# Reshaping a nanobody against mycothiol acetyltransferase

An isoleucine on a strand of bacterial mycothiol acetyltransferase offers a binder two things at once: a backbone available for hydrogen bonds and a greasy side chain to lean against. The nanobody followed here is modelled across this strand and a nearby helix.

Target sequence: MVDAALRALTIREVRDEEAEALGRLMVAVYAGLEGFPTPEEQPAYYQMLARIADFREKPQARVLVAVEEGGALLGGVVYFGDMAAYGSGGSATRETKASGIRLLGVDPARRSLGVGRALTQACIDLAKASGNTQVILHTTQAMRTAWGLYERMGFARSEDLDFLQQGFPVFGFRLPLDADSRKEL

Starting nanobody: QVQLVESGGGLVQAGGSLRLSCAASGLTLSDYSMGWFRQAPGKEREFVAAITFLGRTYYADSVKGRFTISRDNSKNTQYLQMNSLKPEDTAVYYCAAGGVLYSTNREEYEYWGQGTQVTVSS

Here is the predicted structure of the unmutated complex.
């Protein structure tokens, strides 16, 4: 369904010339989250965010952007077609026939435009087209908006995927995909 | 060398139906996101409907529930079924193709047809 937040919105893979700007956006988004570690507390994590486009180098990984008319970046996300490349997530990296979503970030000034939903849906569509049978993601309590979005999109808590990242709880979710959805054209 | 050719336009009374076709040559339709845009006199070209190369469909709010986009890969052709037509649907309808996962922005579609006129009389 296209709603008003999706008008003049483009979801596509990041271009080389956008890589640095996307990294700056992701750093700003994450640094602004209350209760999330700061760049000073976790400099390596923010270096990874600054280089988010490098995930394109991993097998079956894609870095997607949301861009408005005129070219401004509104958000980004990393899709994994193979959980072995997921990079974080404890036992989730051993899941087969599963796609992963990581590092969803949306410009806070643009959250009401449905950008996060559009980016997440694009990852689900990629998963269906690949023939995978589920989508896996992780989030934290500091990301309350994303948590609610995932539940509304049909993701369910999966405690077997939970883990501690340096003592910080990270919560797993699954979205099952059925055979009819995988053949949708 | 790529061509998109629309057909199926015409005059129809309000409440009626039309089916538009867009035949492609020089590209494989299933490798592209395909869309329909329309332009009424004195207005900007506006998004109507799309089907992505991954198979997802989406629609402008003004046509949702009345229009259905589809494709037949064996004929390299996409279709727009237009039901419950209203006079405000009167426009030239354009078929378009692009390499995006989602877009309602006409500038993200690189190939265009010539357009077909749809006129809905009250």
């Amino acid at each position: 369904m296209v709603d008003a937040a999706l008008r003049a919105l483009t979801i596509r893979e990041v271009r080389d010339e956008e890589a640095e700007a996307l990294g700056r956006l992701m750093v700003a988004v994450y640094a602004g989250l209350e209760g999330f570690p700061t760049p000073e507390e976790q400099p390596a994590y923010y270096q990874m965010l600054a280089r988010i486009a490098d995930f394109r180098e991993k097998p079956q990984a894609r870095v997607l952007v949301a861009v408005e008319e005129g070219g401004a970046l509104l958000g980004g996300v990393v899709y994994f077609g193979d959980m072995a490349a997921y990079g974080s997530g404890g036992s989730a990296t051993r899941e087969t026939k599963a796609s992963g979503i990581r590092l969803l970030g949306v410009d806070p000034a643009r959250r009401s435009l449905g950008v996060g939903r559009a980016l997440t849906q694009a990852c689900i569509d990629l998963a269906k087209a690949s023939g995978n049978t589920q989508v896996i993601l992780h989030t934290t309590q500091a990301m309350r908006t994303a948590w609610g979005l995932y539940e509304r999109m049909g993701f369910a808590r999966s405690e077997d995927l939970d883990f501690l990242q340096q003592g910080f709880p990270v919560f797993g979710f699954r979205l099952p995909l059925d055979a009819d959805s995988r053949k949708e054209l | 060398q790529v061509q998109l050719v629309e057909s199926g336009g015409g005059l129809v009374q309000a409440g009626g139906s039309l089916r538009l076709s867009c035949a492609a040559s020089g590209l494989t339709l299933s490798d592209y996101s395909m869309g329909w845009f329309r332009q009424a006199p004195g207005k900007e070209r506006e998004f109507v409907a799309a089907i992505t190369f991954l198979g997802r469909t989406y629609y402008a709010d003004s046509v949702k529930g009345r229009f259905t986009i589809s494709r037949d890969n064996s004929k390299n052709t996409q279709y727009l079924q237009m039901n419950s037509l209203k006079p405000e649907d009167t426009a030239v309808y354009y078929c378009a193709a692009g390499g995006v996962l989602y877009s309602t922005n006409r500038e993200e579609y690189e190939y265009w047809g010539q357009g077909t006129q749809v006129t809905v009389s009250s």

Numbering runs sequentially along each chain and does not follow an antibody scheme. All structures, and all changes in binding, are computed predictions rather than measurements.

At the start, the nanobody's CDR3 loop meets that isoleucine, target I11, while CDR2 rests on helix residues Q121, D125 and L126. Each variant is built on the best sequence so far, the working design, and takes its place only by ranking better.

## Y102T

What happens when Y102T puts threonine in CDR3? The variant ranks worse. The tyrosine lies against target V2, L6, L9 and I11, and hydrogen bonds to the backbones of L6 and I11. With threonine, the nanobody cannot be placed reliably, perhaps because so short a side chain cannot cover this nonpolar patch.

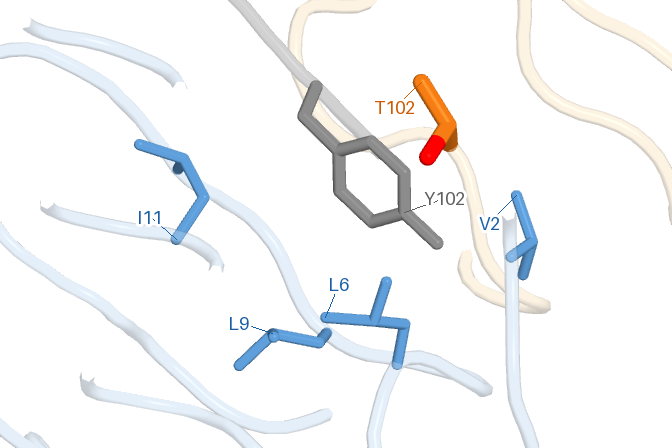
Y102T overlaid on the earlier pose near target V2, L6, L9 and I11, with the old side chain gray, the new one orange and target residues blue. Here and below, any dashes link polar atoms that lie close in one sampled model; only those that persist from model to model count as bonds in the text.

## Y58F

How does Y58F fare in CDR2? It is expected to reduce affinity. Binder Y58 rests against target V2, a contact that phenylalanine could in principle keep. Yet removing the hydroxyl leaves the binding mode uncertain, which that contact does not explain.

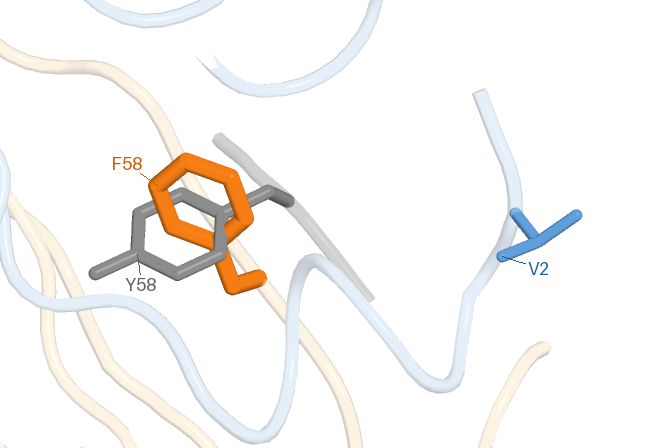
Y58F beside target V2.

## L101I and N105F

What about L101I and N105F together in CDR3? The calculation disfavors them. Binder L101 pairs its backbone with target I11 and nestles against I11 and L64, while N105 only grazes target T10 and E69. The variant has no dependable pose, and either replacement could be responsible.

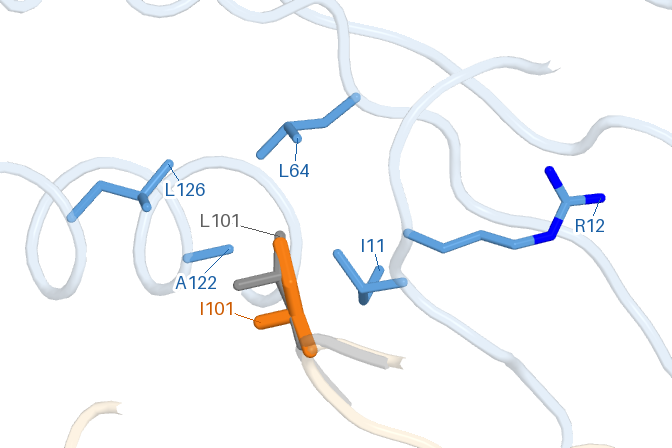
L101I among target I11, R12, L64, A122 and L126.

## G55W and R56T

How does CDR2 respond to G55W with R56T? The pair is predicted to be damaging. Binder G55 lightly touches target E184 and L185, and R56 lies along Q121 and forms a salt bridge with D125. No convincing complex emerges afterward. Losing the positive charge could be the cause, as could trading a flexible glycine for bulky tryptophan.

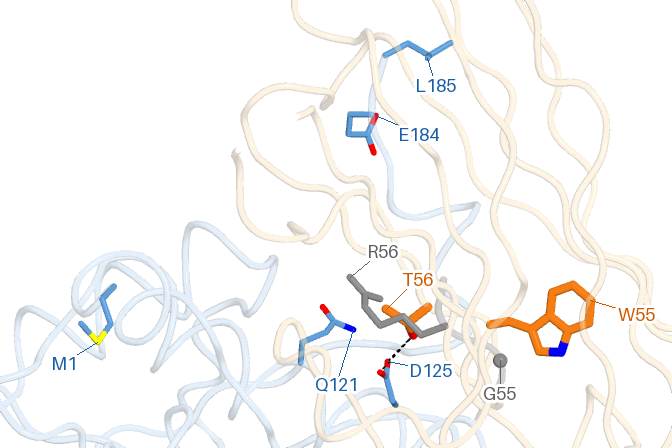
G55W and R56T with target Q121, D125, E184 and L185.

## V100A and L101I

What if L101I is paired with V100A? This variant ranks better and becomes the working design. Binder I101 keeps leucine's backbone hydrogen bond to target I11 and its contacts with I11 and L64. A100 brushes target T10 and I11, as valine does, and now R12 too.

Farther along CDR3, binder T104 gains hydrogen bonds to the backbone of target L9. The loop may be settling more neatly along the strand, though neither replacement can take the credit alone.

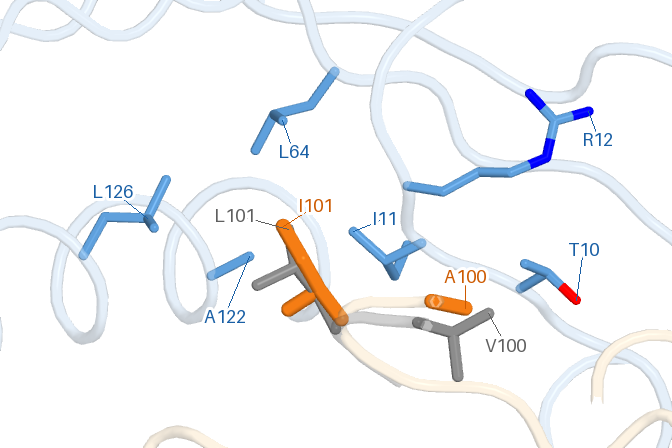
V100A and L101I near target T10, I11, R12 and L64.

## Y58D and Y102F

What follows from changing two tyrosines, with Y58D and Y102F? A large reduction in affinity is expected. In the working design, binder Y58 just reaches target Q121, while Y102 covers L9 and I11 and pairs with the I11 backbone. The variant cannot be positioned with confidence. Phenylalanine keeps the ring at 102, but its missing hydroxyl cannot be separated from the new negative charge at 58.

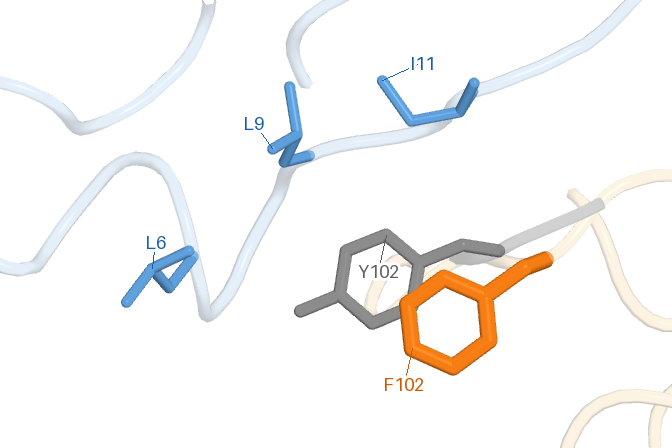
Y102F overlaid on the earlier pose, with target L6, L9 and I11.

## F53Y

Does adding a hydroxyl to CDR2 through F53Y matter? It is predicted to be advantageous, and is carried forward. Binder F53 has no consistent partner on the target, whereas Y53 makes glancing contact with target R62. A polar ring tip may suit the surroundings of an arginine, although so light a touch is thin evidence.

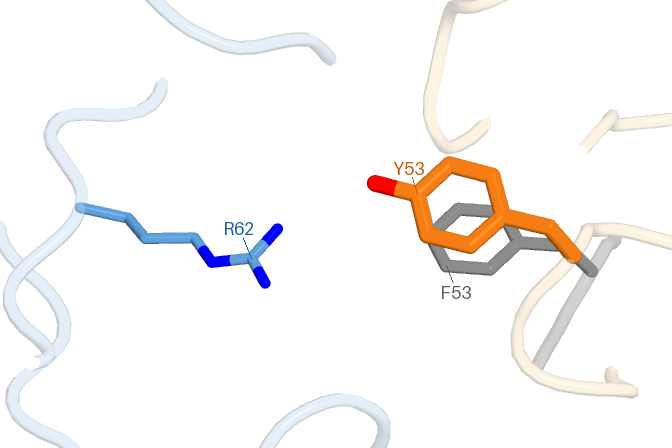
F53Y beside target R62.

## Y59F

And removing a hydroxyl from CDR2, through Y59F? The calculation favors this replacement, so it joins the working design. Neither ring makes lasting contact with the target, and the interface offers no direct explanation.

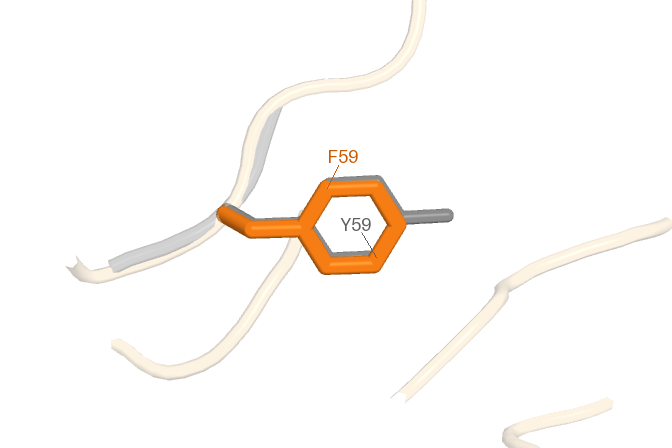
Y59F, with no target residue close enough to draw.

## S103T

What does S103T do in CDR3? It is predicted to be tolerated, ranking about the same, so serine stays. Both residues sit against target T10 and hydrogen bond to it, consistent with their shared hydroxyl. Neighboring binder T104 loses a hydrogen bond to the target L9 backbone, without an evident net cost.

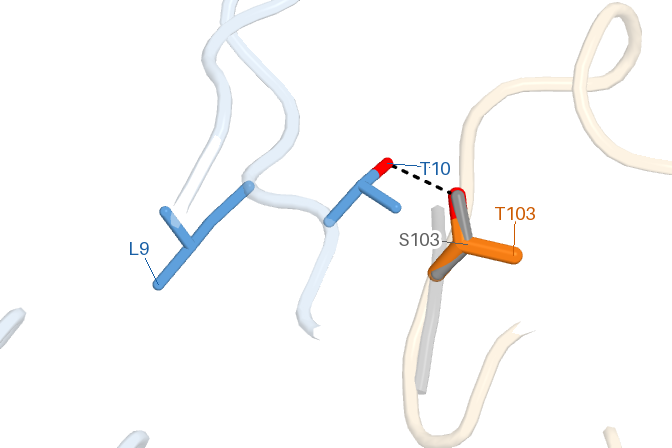
S103T next to target L9 and T10.

## T52S and F59Y

How does T52S fare alongside F59Y, which restores the original tyrosine? The combination is expected to enhance affinity and becomes the working design. Neither CDR2 position steadily touches the target, before or after.

This sequence differs from the earlier F53Y variant only by T52S and ranks above it, which points to a benefit from serine. An effect on loop shape is possible, but the contacts do not show one.

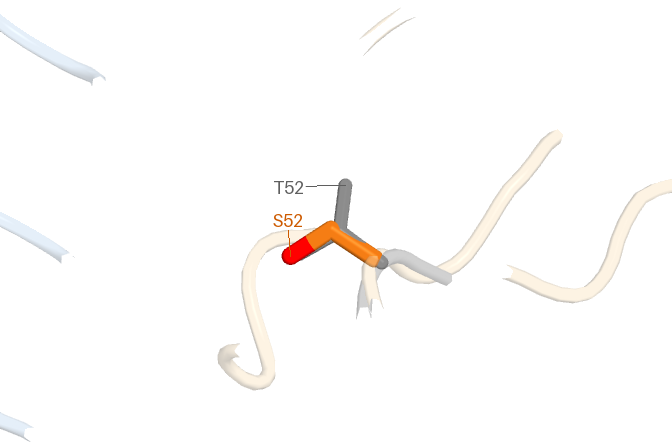
T52S, with no target residue within drawing range.

## L29F and N105F

What comes of two new phenylalanines, L29F in CDR1 and N105F in CDR3? The variant ranks worse. Binder position 29 has no regular target contact in either form. N105 rests on target A8, whereas F105 spreads onto L9, E68 and E69 as well.

That sets a nonpolar ring beside acidic side chains, and binder E107 now lies near the like-charged target E69. Binder I101 also trades packing on target A122 for I11. The mismatched chemistry may outweigh the added surface, though L29F could contribute.

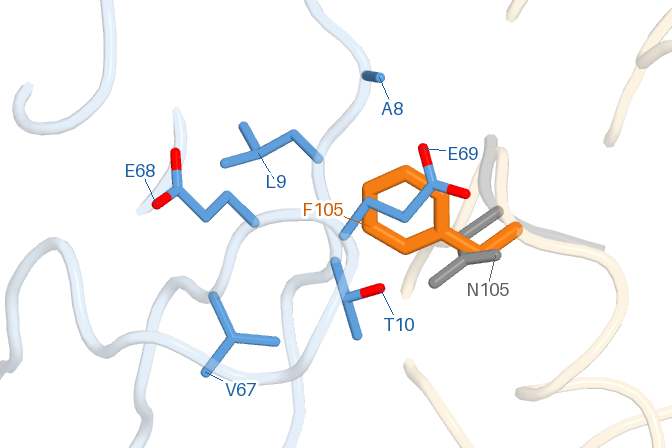
N105F with target A8, L9, E68 and E69.

## N105F and E110D

What if N105F comes with E110D in CDR3? The calculation disfavors this pairing. Neither acid at binder position 110 engages the target, and F105 again extends from target A8 to L9, E68 and E69. New interactions appear, including a salt bridge from binder D61 to target R7 and a hydrogen bond from binder Y102 to the R7 backbone, yet they do not lift the ranking. N105F is the recurring suspect, although it is never tested alone.

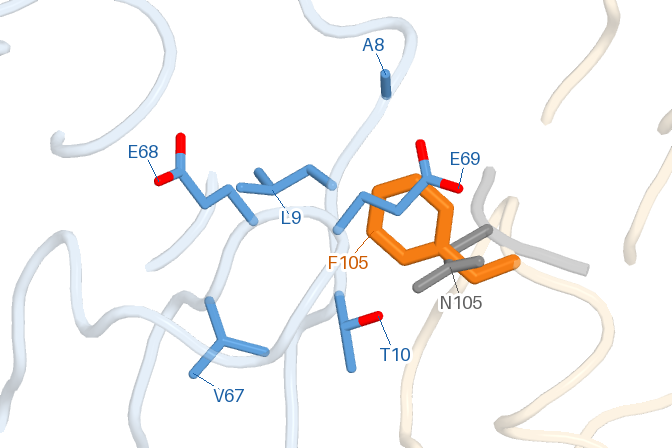
N105F amid target A8, L9, T10, V67, E68 and E69.

## S103T and Y109F

Does combining S103T with Y109F in CDR3 change the picture? The pair ranks about level with the working design and is not adopted. Binder T103 preserves serine's hold on target T10, and neither ring at 109 has a steady target contact. Binder T104 loses its hydrogen bonds to target L9, and N105 leaves target A8, suggesting that these contacts are not indispensable.

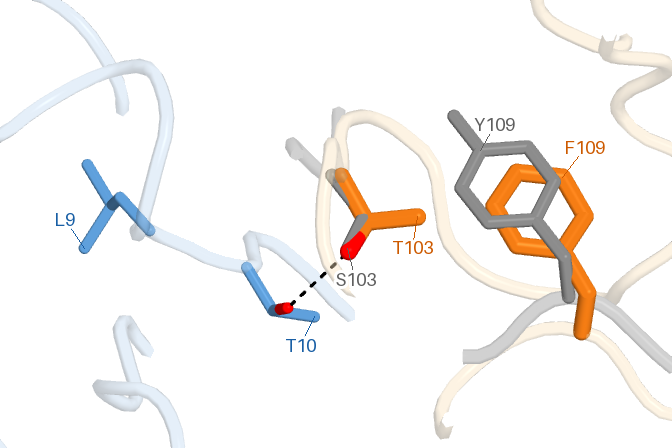
S103T and Y109F, shown with target L9 and T10.

## Y53N and R56N

How does CDR2 take two asparagines, Y53N and R56N? They are predicted to be severely damaging. Binder Y53 only skims target R62, but R56 lies against Q121 and makes the salt bridge to D125, despite the positive target K128 nearby. The variant has no trustworthy pose. Short, neutral asparagine cannot form that bridge, a plausible cause, although the loss of the ring at 53 may also matter.

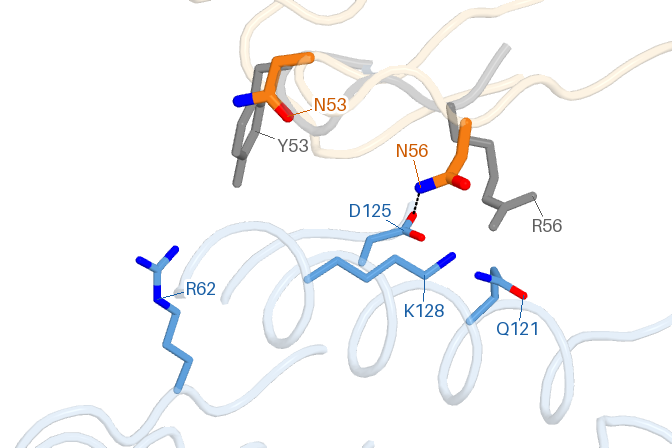
Y53N and R56N with target R62, Q121, D125 and K128.

## G99R and S103T

What is the effect of G99R with S103T in CDR3? Expected affinity is essentially unchanged, and the working design stands. Like the glycine it replaces, binder R99 finds no stable partner on the target, which may be why its bulk and charge are accepted. T103 once more keeps the packing and hydrogen bond with target T10.

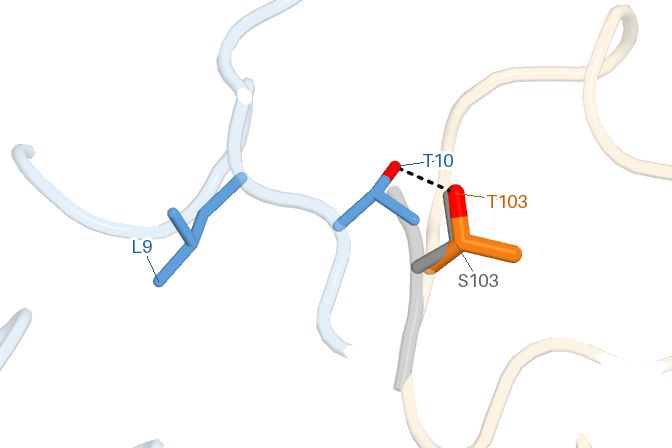
S103T alongside target L9 and T10.

## Y58F in a new background

How does Y58F behave in the current working design? It ranks worse. By now neither tyrosine nor phenylalanine at this position holds a target contact, yet the pose shifts and binder I101 picks up packing against target I11. The hydroxyl is thus favored in two backgrounds, possibly because it supports the nanobody's own conformation.

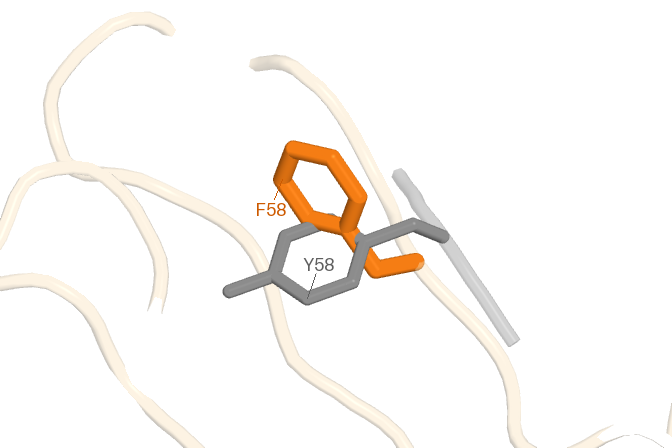
Y58F, with no target residue near enough to show.

## L54N and S103N

What happens with L54N in CDR2 and S103N in CDR3? The calculation strongly disfavors them. Binder L54 leans on target D125 and L126, and S103 hydrogen bonds to target T10. After the replacements, the nanobody's placement is uncertain. An amide may be a poor substitute for leucine against the helix, or may fit badly beside T10, and this variant cannot distinguish the two.

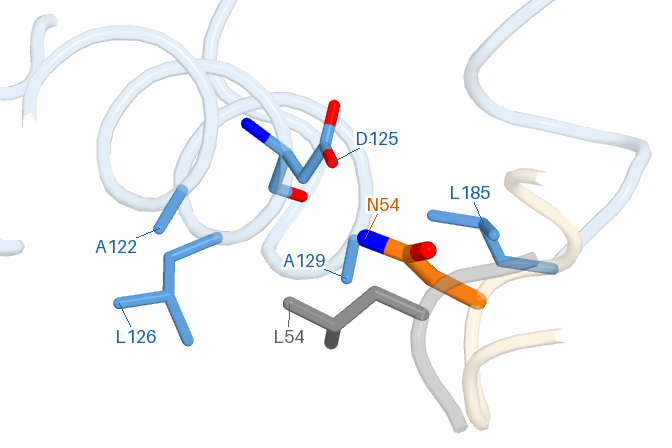
L54N overlaid on the earlier pose, with target A122, D125, L126 and A129.

## S103Y

How does S103Y fare on its own? It ranks far worse. Binder S103 packs against and hydrogen bonds to target T10, while the tyrosine variant yields no reliable complex. Since threonine is tolerated here, size is the likely problem: tyrosine carries its hydroxyl on a large ring that may crowd the strand.

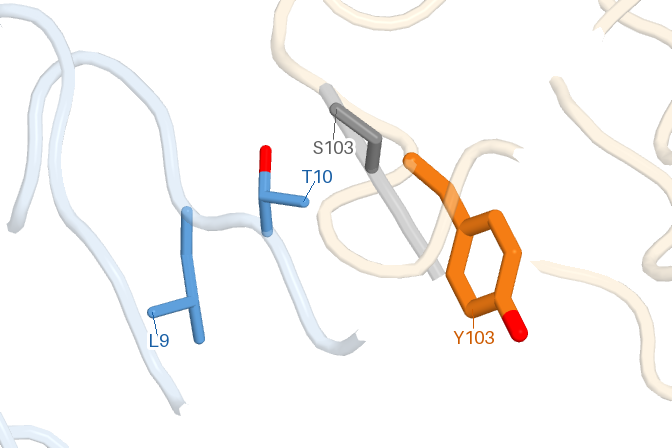
S103Y overlaid on the earlier pose beside target L9 and T10.

## The resulting nanobody

The best design overall comes from the T52S and F59Y variant. It differs from the start by T52S, F53Y, V100A and L101I, ranks far better, and has a confidently predicted interface.

Final sequence: QVQLVESGGGLVQAGGSLRLSCAASGLTLSDYSMGWFRQAPGKEREFVAAISYLGRTYYADSVKGRFTISRDNSKNTQYLQMNSLKPEDTAVYYCAAGGAIYSTNREEYEYWGQGTQVTVSS

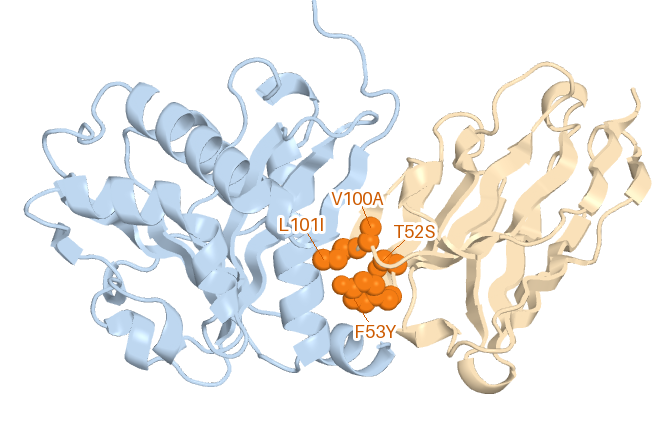
The whole final complex, with the target pale blue, the binder pale orange and side chains that differ from the start as orange spheres.

## What this target wants from a binder

The predictions favor a CDR3 that runs along the target strand, with binder I101 and Y102 pairing backbones with target I11, and T104 with L9. Position 101 suits a branched hydrophobic residue against target L64 and A122, with isoleucine favored in company with A100. Position 102 suits tyrosine over target L9 and I11, and 103 a small hydroxyl residue, serine or threonine, facing T10. Binder E108 adds salt bridges to target R12 and R15, though no variant tests it.

On the helix, the favored designs keep hydrophobic L54 against target L126 and positive R56 against D125, although both are only changed in paired replacements. Elsewhere in CDR2, the calculation prefers S52, Y53 and Y58 despite their having little or no target contact.

The predictions argue against shrinking Y102 to threonine, putting a large ring at 103, removing the Y58 hydroxyl and, less certainly, placing phenylalanine at 105 beside target E68 and E69. They favor a compact fit along the strand, with hydrophobic and positively charged side chains facing the helix.